The target is a DUF3090 domain-containing protein from Chloroflexota.

Target sequence: MIDFGLVDAVDAEAIGQPGQRTFRLRARSGDSYAALWIEKEQLAQLGRLFSQLLAERSKLRGQPTTPVETVGNFPQRAQVDMQVARLGMDYDGDAEQLILLADDQSAMERGDTPAFRMAMSRDQAVATIRLIEEIVTAGRPVCPMCKQPLNFEGEQHFCPHTNGHSKELEVPPVEDDEPEDE

Starting minibinder: MDEELKKYVREAFEEGNRNPEINGKRIFYLPDPLEVARELYRKGLIPYDEEIARRIAEILIEEVIEALKRKQ

The two are predicted to dock like this:
Amino acid sequence: MIDFGLVDAVDAEAIGQPGQRTFRLRARSGDSYAALWIEKEQLAQLGRLFSQLLAERSKLRGQPTTPVETVGNFPQRAQVDMQVARLGMDYDGDAEQLILLADDQSAMERGDTPAFRMAMSRDQAVATIRLIEEIVTAGRPVCPMCKQPLNFEGEQHFCPHTNGHSKELEVPPVEDDEPEDE
Amino acid sequence: MDEELKKYVREAFEEGNRNPEINGKRIFYLPDPLEVARELYRKGLIPYDEEIARRIAEILIEEVIEALKRKQ
Repeated sequence: MIDFGLVDAVDAEAIGQPGQRTFRLRARSGDSYAALWIEKEQLAQLGRLFSQLLAERSKLRGQPTTPVETVGNFPQRAQVDMQVARLGMDYDGDAEQLILLADDQSAMERGDTPAFRMAMSRDQAVATIRLIEEIVTAGRPVCPMCKQPLNFEGEQHFCPHTNGHSKELEVPPVEDDEPEDE
Repeated sequence: MDEELKKYVREAFEEGNRNPEINGKRIFYLPDPLEVARELYRKGLIPYDEEIARRIAEILIEEVIEALKRKQ
């Protein structure tokens, strides 16, 4: 197990083009870095869980959050760089810390779990929740015709272009991804 | 459907949470709601439906939070 303890910085980011994004949590502890690659819906659920957990378990210190560090420049080689297969958590009410655990598929198959652990302060968790919500919402799959974000892949929605009024759509699927309006 | 769904999801949560400790502290895993939905669909227990998968995600969050409360 690699344990970062209370991290110096944690954040979330999306990488890639809209509709084809991949997502990761990043952490820094001293000179050590971690990247946790997480599927979109799992990251979204984690953000909702963090939010609800803090609302129910955090002690009332009353108070505005303070600015937190970002992870900053990320090295070419990180000490932890995993495709997350399973997330675990704990909450330390005395320290006001949210604890995150992660396993990749290899660790789960060997029973060598958890593979990675970190803790974050309340302020770090709040900032991370906001970033998760922002990047997950922006990374929603989009209808290629109307550009409306969808809640999930394949969501049925009413699209003005599918009612037969598309000025840029060509009938053989010659790749006409030139709806000039975004 | 909701009471049956809660039963299936709780069982999946409990199976995935037969529970390691770290430094003497009990931890809880948050299952991927899409993987839970696929498994229940494969077993013939639910249809594959996006609204059901969303409900599974909500139930899993509730289970984790309740488990953390009981730990105290």

All structures and outcomes here are computed predictions, and none has been checked by experiment.

## Variant 1: positions 65 and 68

The binder's third helix gets two replacements, isoleucine 65 to methionine and leucine 68 to lysine. Ile65 rests against target Leu49, Gln52 and Leu53, and Leu68 also leans on Leu53. The pair yields a binder predicted to grip the target far less firmly than the starting design, which remains the incumbent (the best design so far).

Met65 keeps the old contacts and adds target Glu56. Lys68 leaves Leu53, forms a salt bridge with target Asp90 and a hydrogen bond to the Tyr91 backbone, but lands near the like-charged Arg57. Binder Leu30 and Val64 also lose contact with target Leu46 and Met89, respectively. Lost hydrophobic packing and charge repulsion probably outweigh the new polar bonds, though the blame cannot be divided between the replacements.

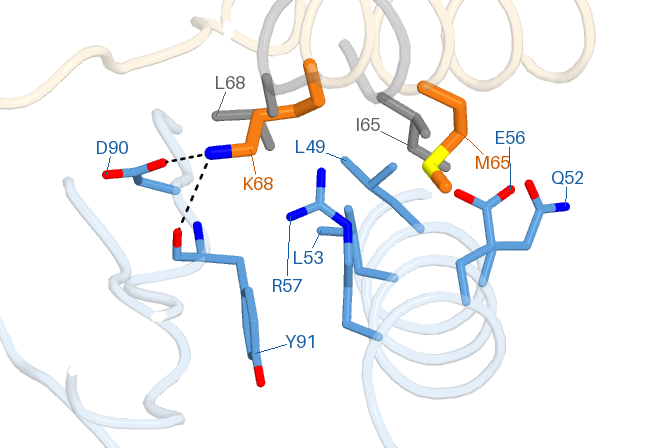
Isoleucine 65 to methionine and leucine 68 to lysine, with old side chains gray, new ones orange, and target residues including Leu53, Arg57 and Asp90 blue. Here and below, any dashes link polar atoms that lie close in one sampled model; only those that persist from model to model count as bonds in the text.

## Variant 2: position 33

Next is proline 33 to alanine in the binder's second helix, where the proline lies against target Gln45. Predicted affinity rises, and this variant becomes the incumbent.

The Ala33 backbone now hydrogen-bonds to Gln45, while binder Ala57 gives up its own backbone bond to that residue. Proline has no amide hydrogen to donate, so alanine plausibly helps by supplying one.

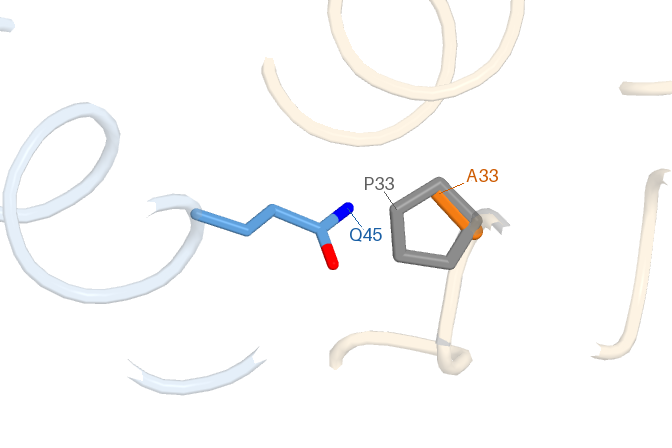
Proline 33 to alanine beside target Gln45, with the old binder overlaid on the new pose.

## Variant 3: position 50

Binder Glu50, in the third helix, has no consistent target contact. If the binder takes on glutamate 50 to arginine, its engagement is expected to be preserved, so the incumbent stays.

Arg50 forms a salt bridge with Glu178 near the target's C-terminus. A charge pair this far from the main site may be too exposed to add much.

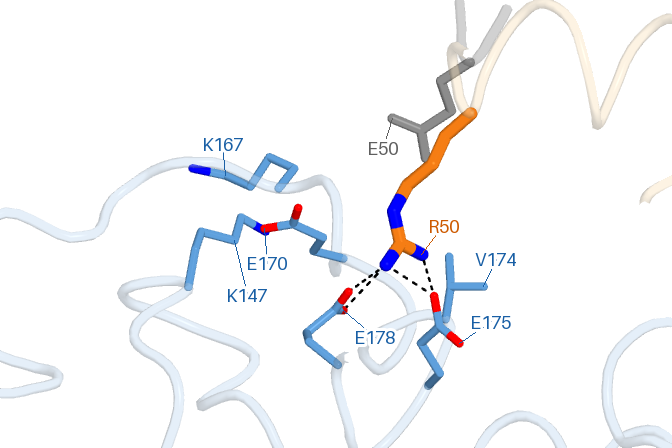
Glutamate 50 to arginine, with target residues including Glu170, Glu175 and Glu178.

## Variant 4: position 32

Aspartate 32 to lysine alters a binder loop residue that only grazes target Gln42 and Gln45. With this replacement, modelled binding is about as tight as the incumbent's, and it is not kept.

Lys32 pairs with target Glu39 and settles against Gln42. The charges are complementary, but the cost of shedding water may cancel the benefit.

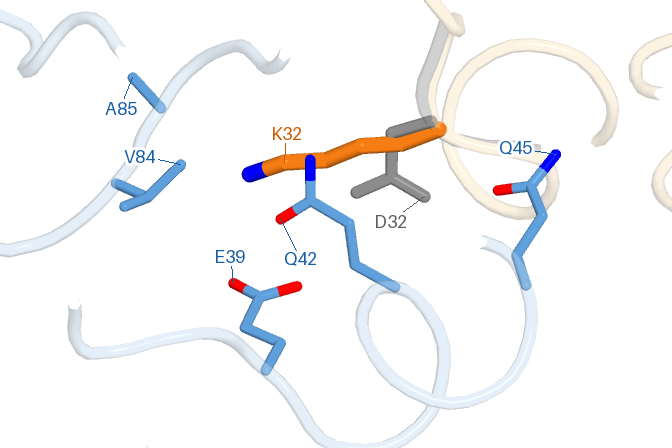
Aspartate 32 to lysine, with target Glu39, Gln42 and Gln45 among the residues drawn.

## Variant 5: positions 27 and 38

This variant combines isoleucine 27 to lysine with arginine 38 to serine. Binder Ile27 sits in a loop against target Leu101, while Arg38, in the second helix, has no regular target partner. The result is predicted to hold the target less firmly than the incumbent and is dropped.

Lys27 still reaches Leu101 but brings a positive charge close to target Arg86. The binder shifts: its Arg26 engages target Asp90 and the Tyr91 backbone, and its Lys71 loses a salt bridge to Asp90. Repulsion is a reasonable suspect, although serine could also weaken the helix.

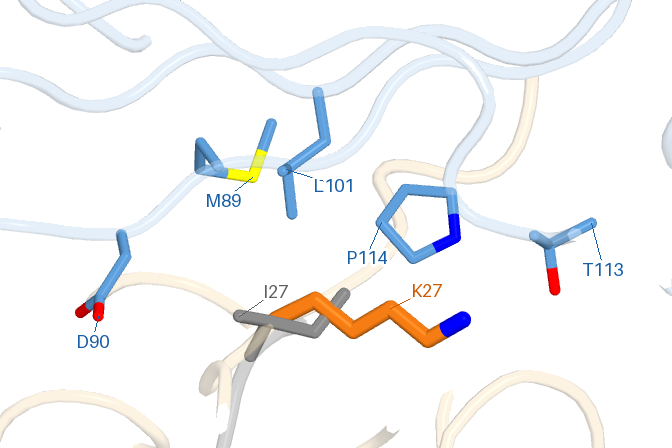
Isoleucine 27 to lysine, with target residues including Asp90, Leu101 and Pro114.

## Variant 6: positions 41 and 60

The replacements are tyrosine 41 to tryptophan in the binder's second helix and leucine 60 to valine in its third. Tyr41 makes no lasting target contact, and Leu60 only brushes target Gln45. Computed affinity falls, so the incumbent stands.

Neither new side chain gains a contact, yet the pose moves and binder Ala33 loses its hydrogen bond to Gln45. Altered packing within the binder could be responsible, through either replacement.

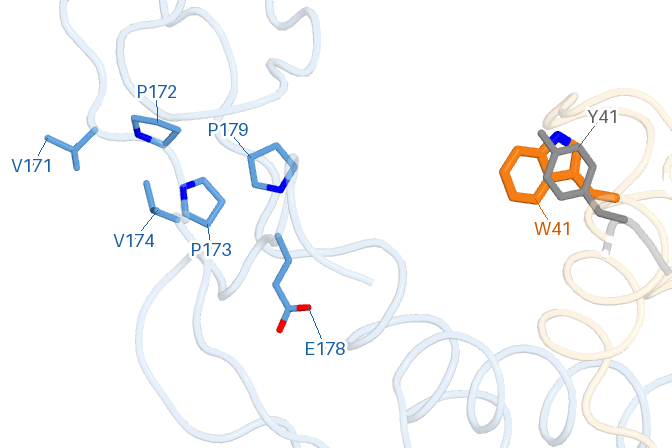
Tyrosine 41 to tryptophan, with target residues including Val171, Pro172 and Pro173.

## Variant 7: position 26

Binder loop residue Arg26 makes only glancing contact with target Asp90. With arginine 26 to lysine, engagement is predicted to hold steady, and the incumbent is retained.

Lys26 is just as marginal against Asp90, as one might expect when the charge is conserved.

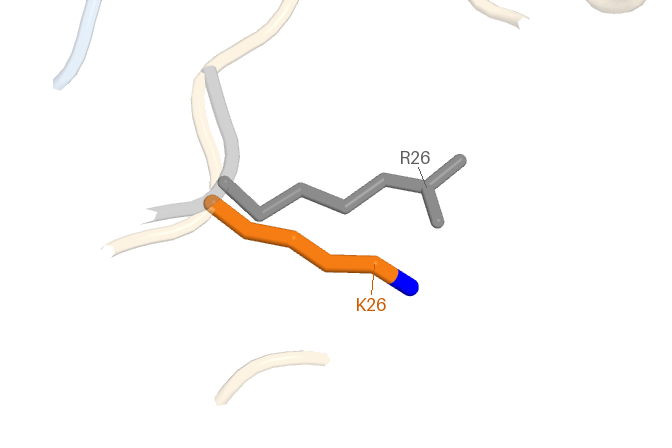
Arginine 26 to lysine, with no target residue near enough to draw.

## Variant 8: positions 28 and 42

Here phenylalanine 28 to tyrosine accompanies arginine 42 to glutamate. Phe28, on the binder's strand, shares a backbone hydrogen bond with target Met89, and Arg42, in the second helix, has no stable target contact. This binder is expected to bind much like the incumbent, and neither replacement is carried forward.

Tyr28 keeps the backbone bond and Glu42 stays unengaged. A main-chain interaction is presumably indifferent to an extra hydroxyl on the ring.

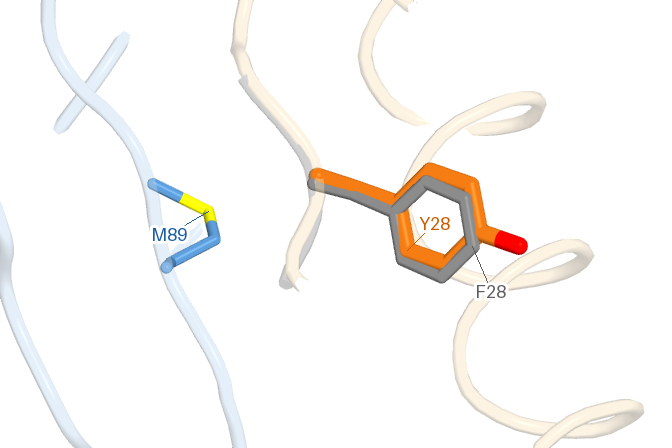
Phenylalanine 28 to tyrosine beside target Met89.

## Variant 9: positions 37 and 41

Alanine 37 to arginine and tyrosine 41 to leucine both fall in the binder's second helix, at positions without persistent target contacts. They yield a binder whose predicted grip is about as firm as the incumbent's, so it is set aside.

Neither new residue picks up a target partner, which probably explains why such different side chains are tolerated.

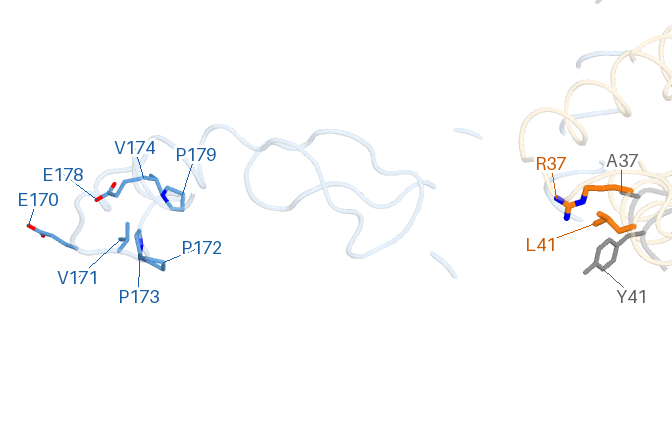
Alanine 37 to arginine and tyrosine 41 to leucine, with target residues including Glu170, Val171 and Glu178.

## Variant 10: position 65

Isoleucine 65 to leucine revisits the binder residue lying against target Leu49, Gln52 and Leu53. Predicted affinity roughly matches the incumbent's, and isoleucine stays.

Leu65 touches the same residues, suggesting that this largely hydrophobic patch accepts either branching pattern.

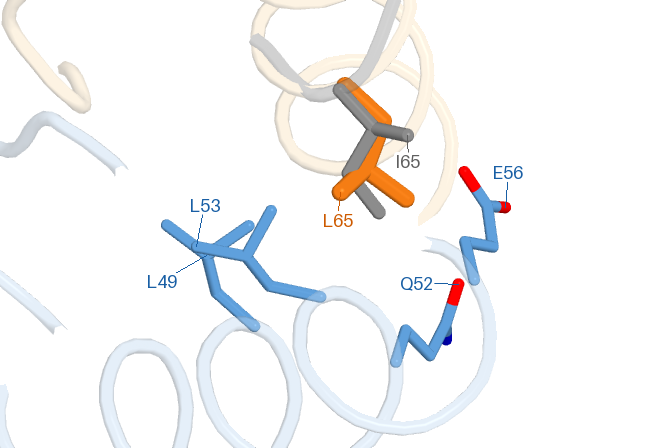
Isoleucine 65 to leucine, with target Leu49, Gln52, Leu53 and Glu56.

## Variant 11: position 46

Ile46 lies in a binder loop with no sustained target contact. If the binder takes isoleucine 46 to valine, its modelled engagement is essentially unchanged, and the incumbent continues.

Val46 is equally uninvolved, so the interface apparently does not feel the smaller side chain.

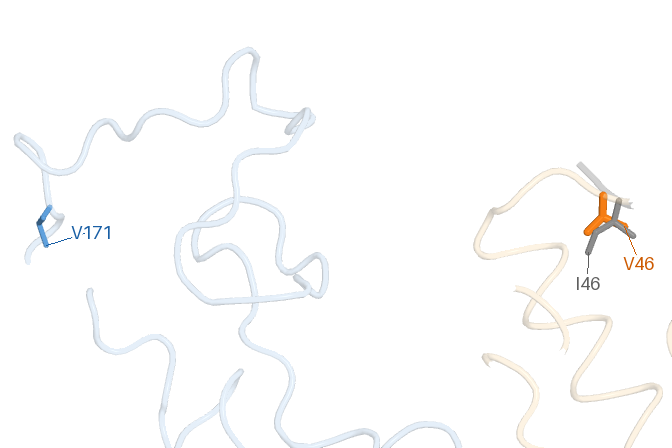
Isoleucine 46 to valine, with target Val171.

## Variant 12: position 53

Alanine 53 to leucine enlarges a residue in the binder's third helix that has no regular target contact. Binding is predicted to be about as tight as before, and alanine is kept.

The leucine finds no partner either. The pose shifts and binder Leu34 comes away from target Glu41, and the contacts do not explain why this costs so little.

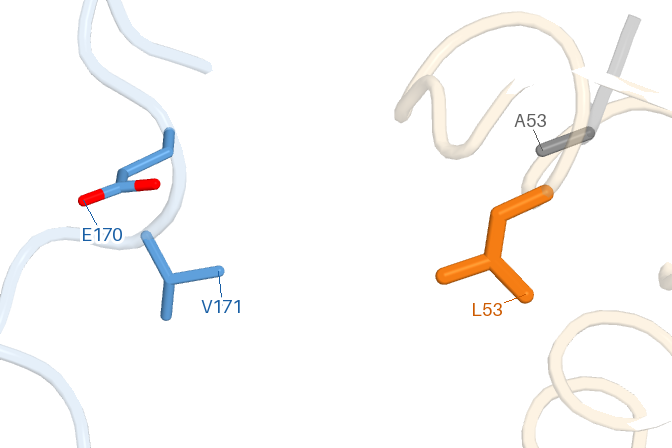
Alanine 53 to leucine, with target Glu170 and Val171.

## Variant 13: positions 22 and 57

This variant pairs isoleucine 22 to leucine with alanine 57 to serine. Binder Ile22, in a loop, touches target Pro114, and Ala57, in the third helix, sits against target Gln45. Together they yield a binder predicted to grip more firmly, and it becomes the incumbent.

In a shifted pose, Leu22 reaches target Met1 as well as Pro114, and Ser57 trades the Gln45 contact for a hydrogen bond to target Arg48. Broader nonpolar contact and a hydroxyl that can partner arginine are both plausible contributors, but neither is tested alone.

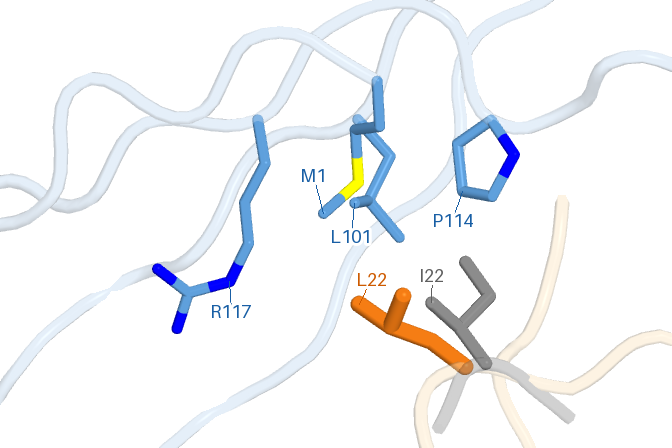
Isoleucine 22 to leucine, with target Met1, Leu101, Pro114 and Arg117.

## Variant 14: positions 28 and 30

The binder's strand receives phenylalanine 28 to leucine and leucine 30 to glutamine. Phe28 and Leu30 make backbone hydrogen bonds with target Met89 and Leu87, respectively, and the Leu30 side chain nestles among target Gln45, Leu46, Leu49 and Met89. Computed affinity decreases, leaving the incumbent in place.

Both backbone bonds survive, but Gln30 no longer touches Leu46. A polar amide in this greasy pocket is the likelier problem, though losing the ring at position 28 may contribute.

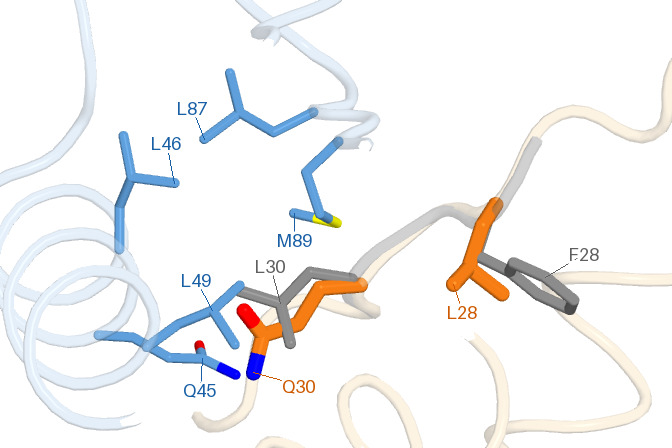
Phenylalanine 28 to leucine and leucine 30 to glutamine, with target Gln45, Leu46, Leu49, Leu87 and Met89.

## Variant 15: positions 60 and 62

In the binder's third helix, Leu60 skims target Gln45 and Glu62 skims target Gln52. With leucine 60 to tyrosine and glutamate 62 to aspartate, engagement is expected to be severely impaired, and the incumbent stays.

No reliable bound arrangement emerges, so there are no new contacts to interpret. Tyrosine might crowd the binder's interior, and aspartate is a poorer helix former than glutamate, but both explanations are conjecture.

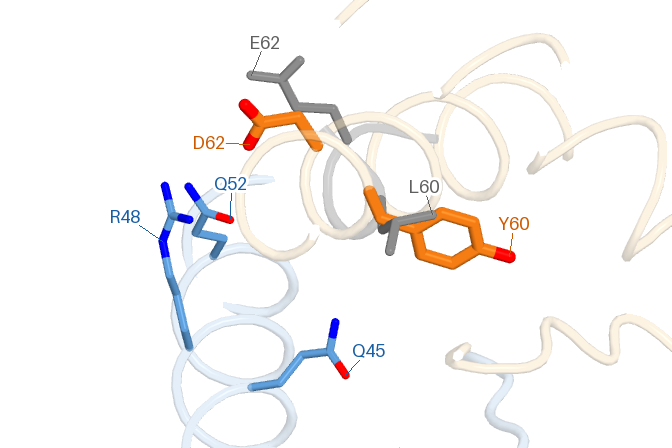
Leucine 60 to tyrosine and glutamate 62 to aspartate, with target Gln45, Arg48 and Gln52.

## Variant 16: positions 32 and 50

Aspartate 32 to tyrosine is combined with glutamate 50 to arginine. Binder Asp32 lightly touches target Gln42 and Gln45, and Glu50 has no settled partner. The variant is predicted to bind about as tightly as the incumbent and is not adopted.

Tyr32 hydrogen-bonds to target Glu39 and lies against Glu39, Glu41 and Gln42, while Arg50 lacks the salt bridge seen in variant 3. As with lysine at position 32, extra contacts on this polar edge seem to buy little.

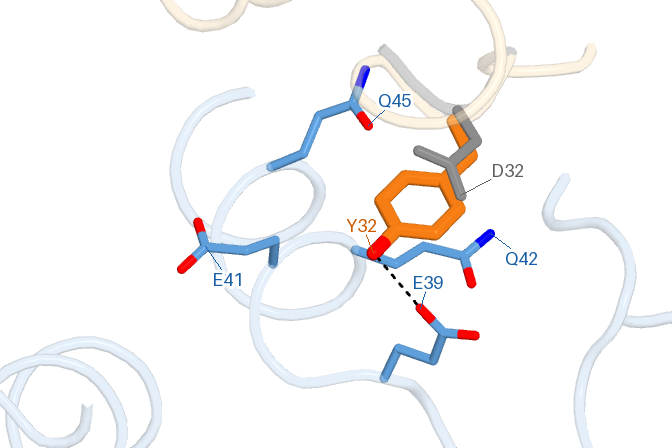
Aspartate 32 to tyrosine, with target Glu39, Glu41, Gln42 and Gln45.

## What the predictions favor

The best design overall is variant 13, carrying proline 33 to alanine, isoleucine 22 to leucine and alanine 57 to serine. Its predicted binding is far better than the starting design's, and its interface is modelled with confidence.

Final sequence: MDEELKKYVREAFEEGNRNPELNGKRIFYLPDALEVARELYRKGLIPYDEEIARRISEILIEEVIEALKRKQ

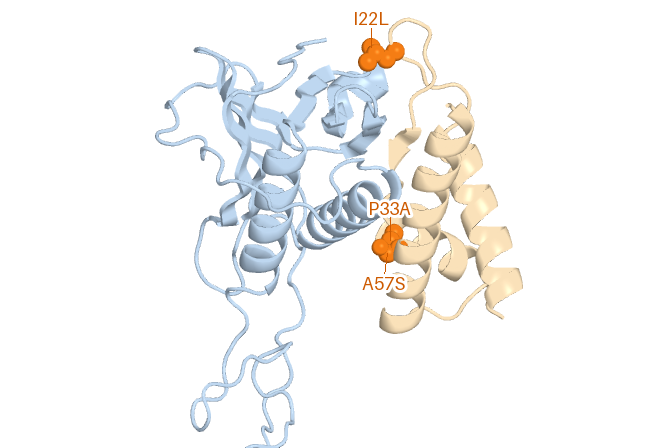
The final complex, with the target pale blue, the binder pale orange and side chains that differ from the start as orange spheres.

The predictions favor a binder that pairs a strand with the target and lays a hydrophobic helix face alongside it. Binder Phe28 and Leu30 supply backbone bonds to target Met89 and Leu87, with position 28 also accepting tyrosine. Aliphatic side chains at binder positions 30, 61, 64, 65 and 68 cover the patch formed by target Leu46, Leu49, Leu53 and Met89, and either isoleucine or leucine serves at 65. Binder Leu22 and Ile27 extend the nonpolar contact to target Met1, Pro114 and Leu101.

Around that core, the clearest preference is for alanine over proline at binder position 33, probably to free a backbone amide for target Gln45. The favored design also links binder Tyr29 to target Arg86, Ser57 to Arg48, Lys69 to Glu56 and Lys71 to Asp90, whereas added salt bridges from positions 32 and 50 bring no predicted gain. The things to avoid appear to be lysine at binder position 27 or 68, where it approaches a target arginine, a polar side chain at 30, and a change of size at Leu60, although each of these warnings comes from paired replacements.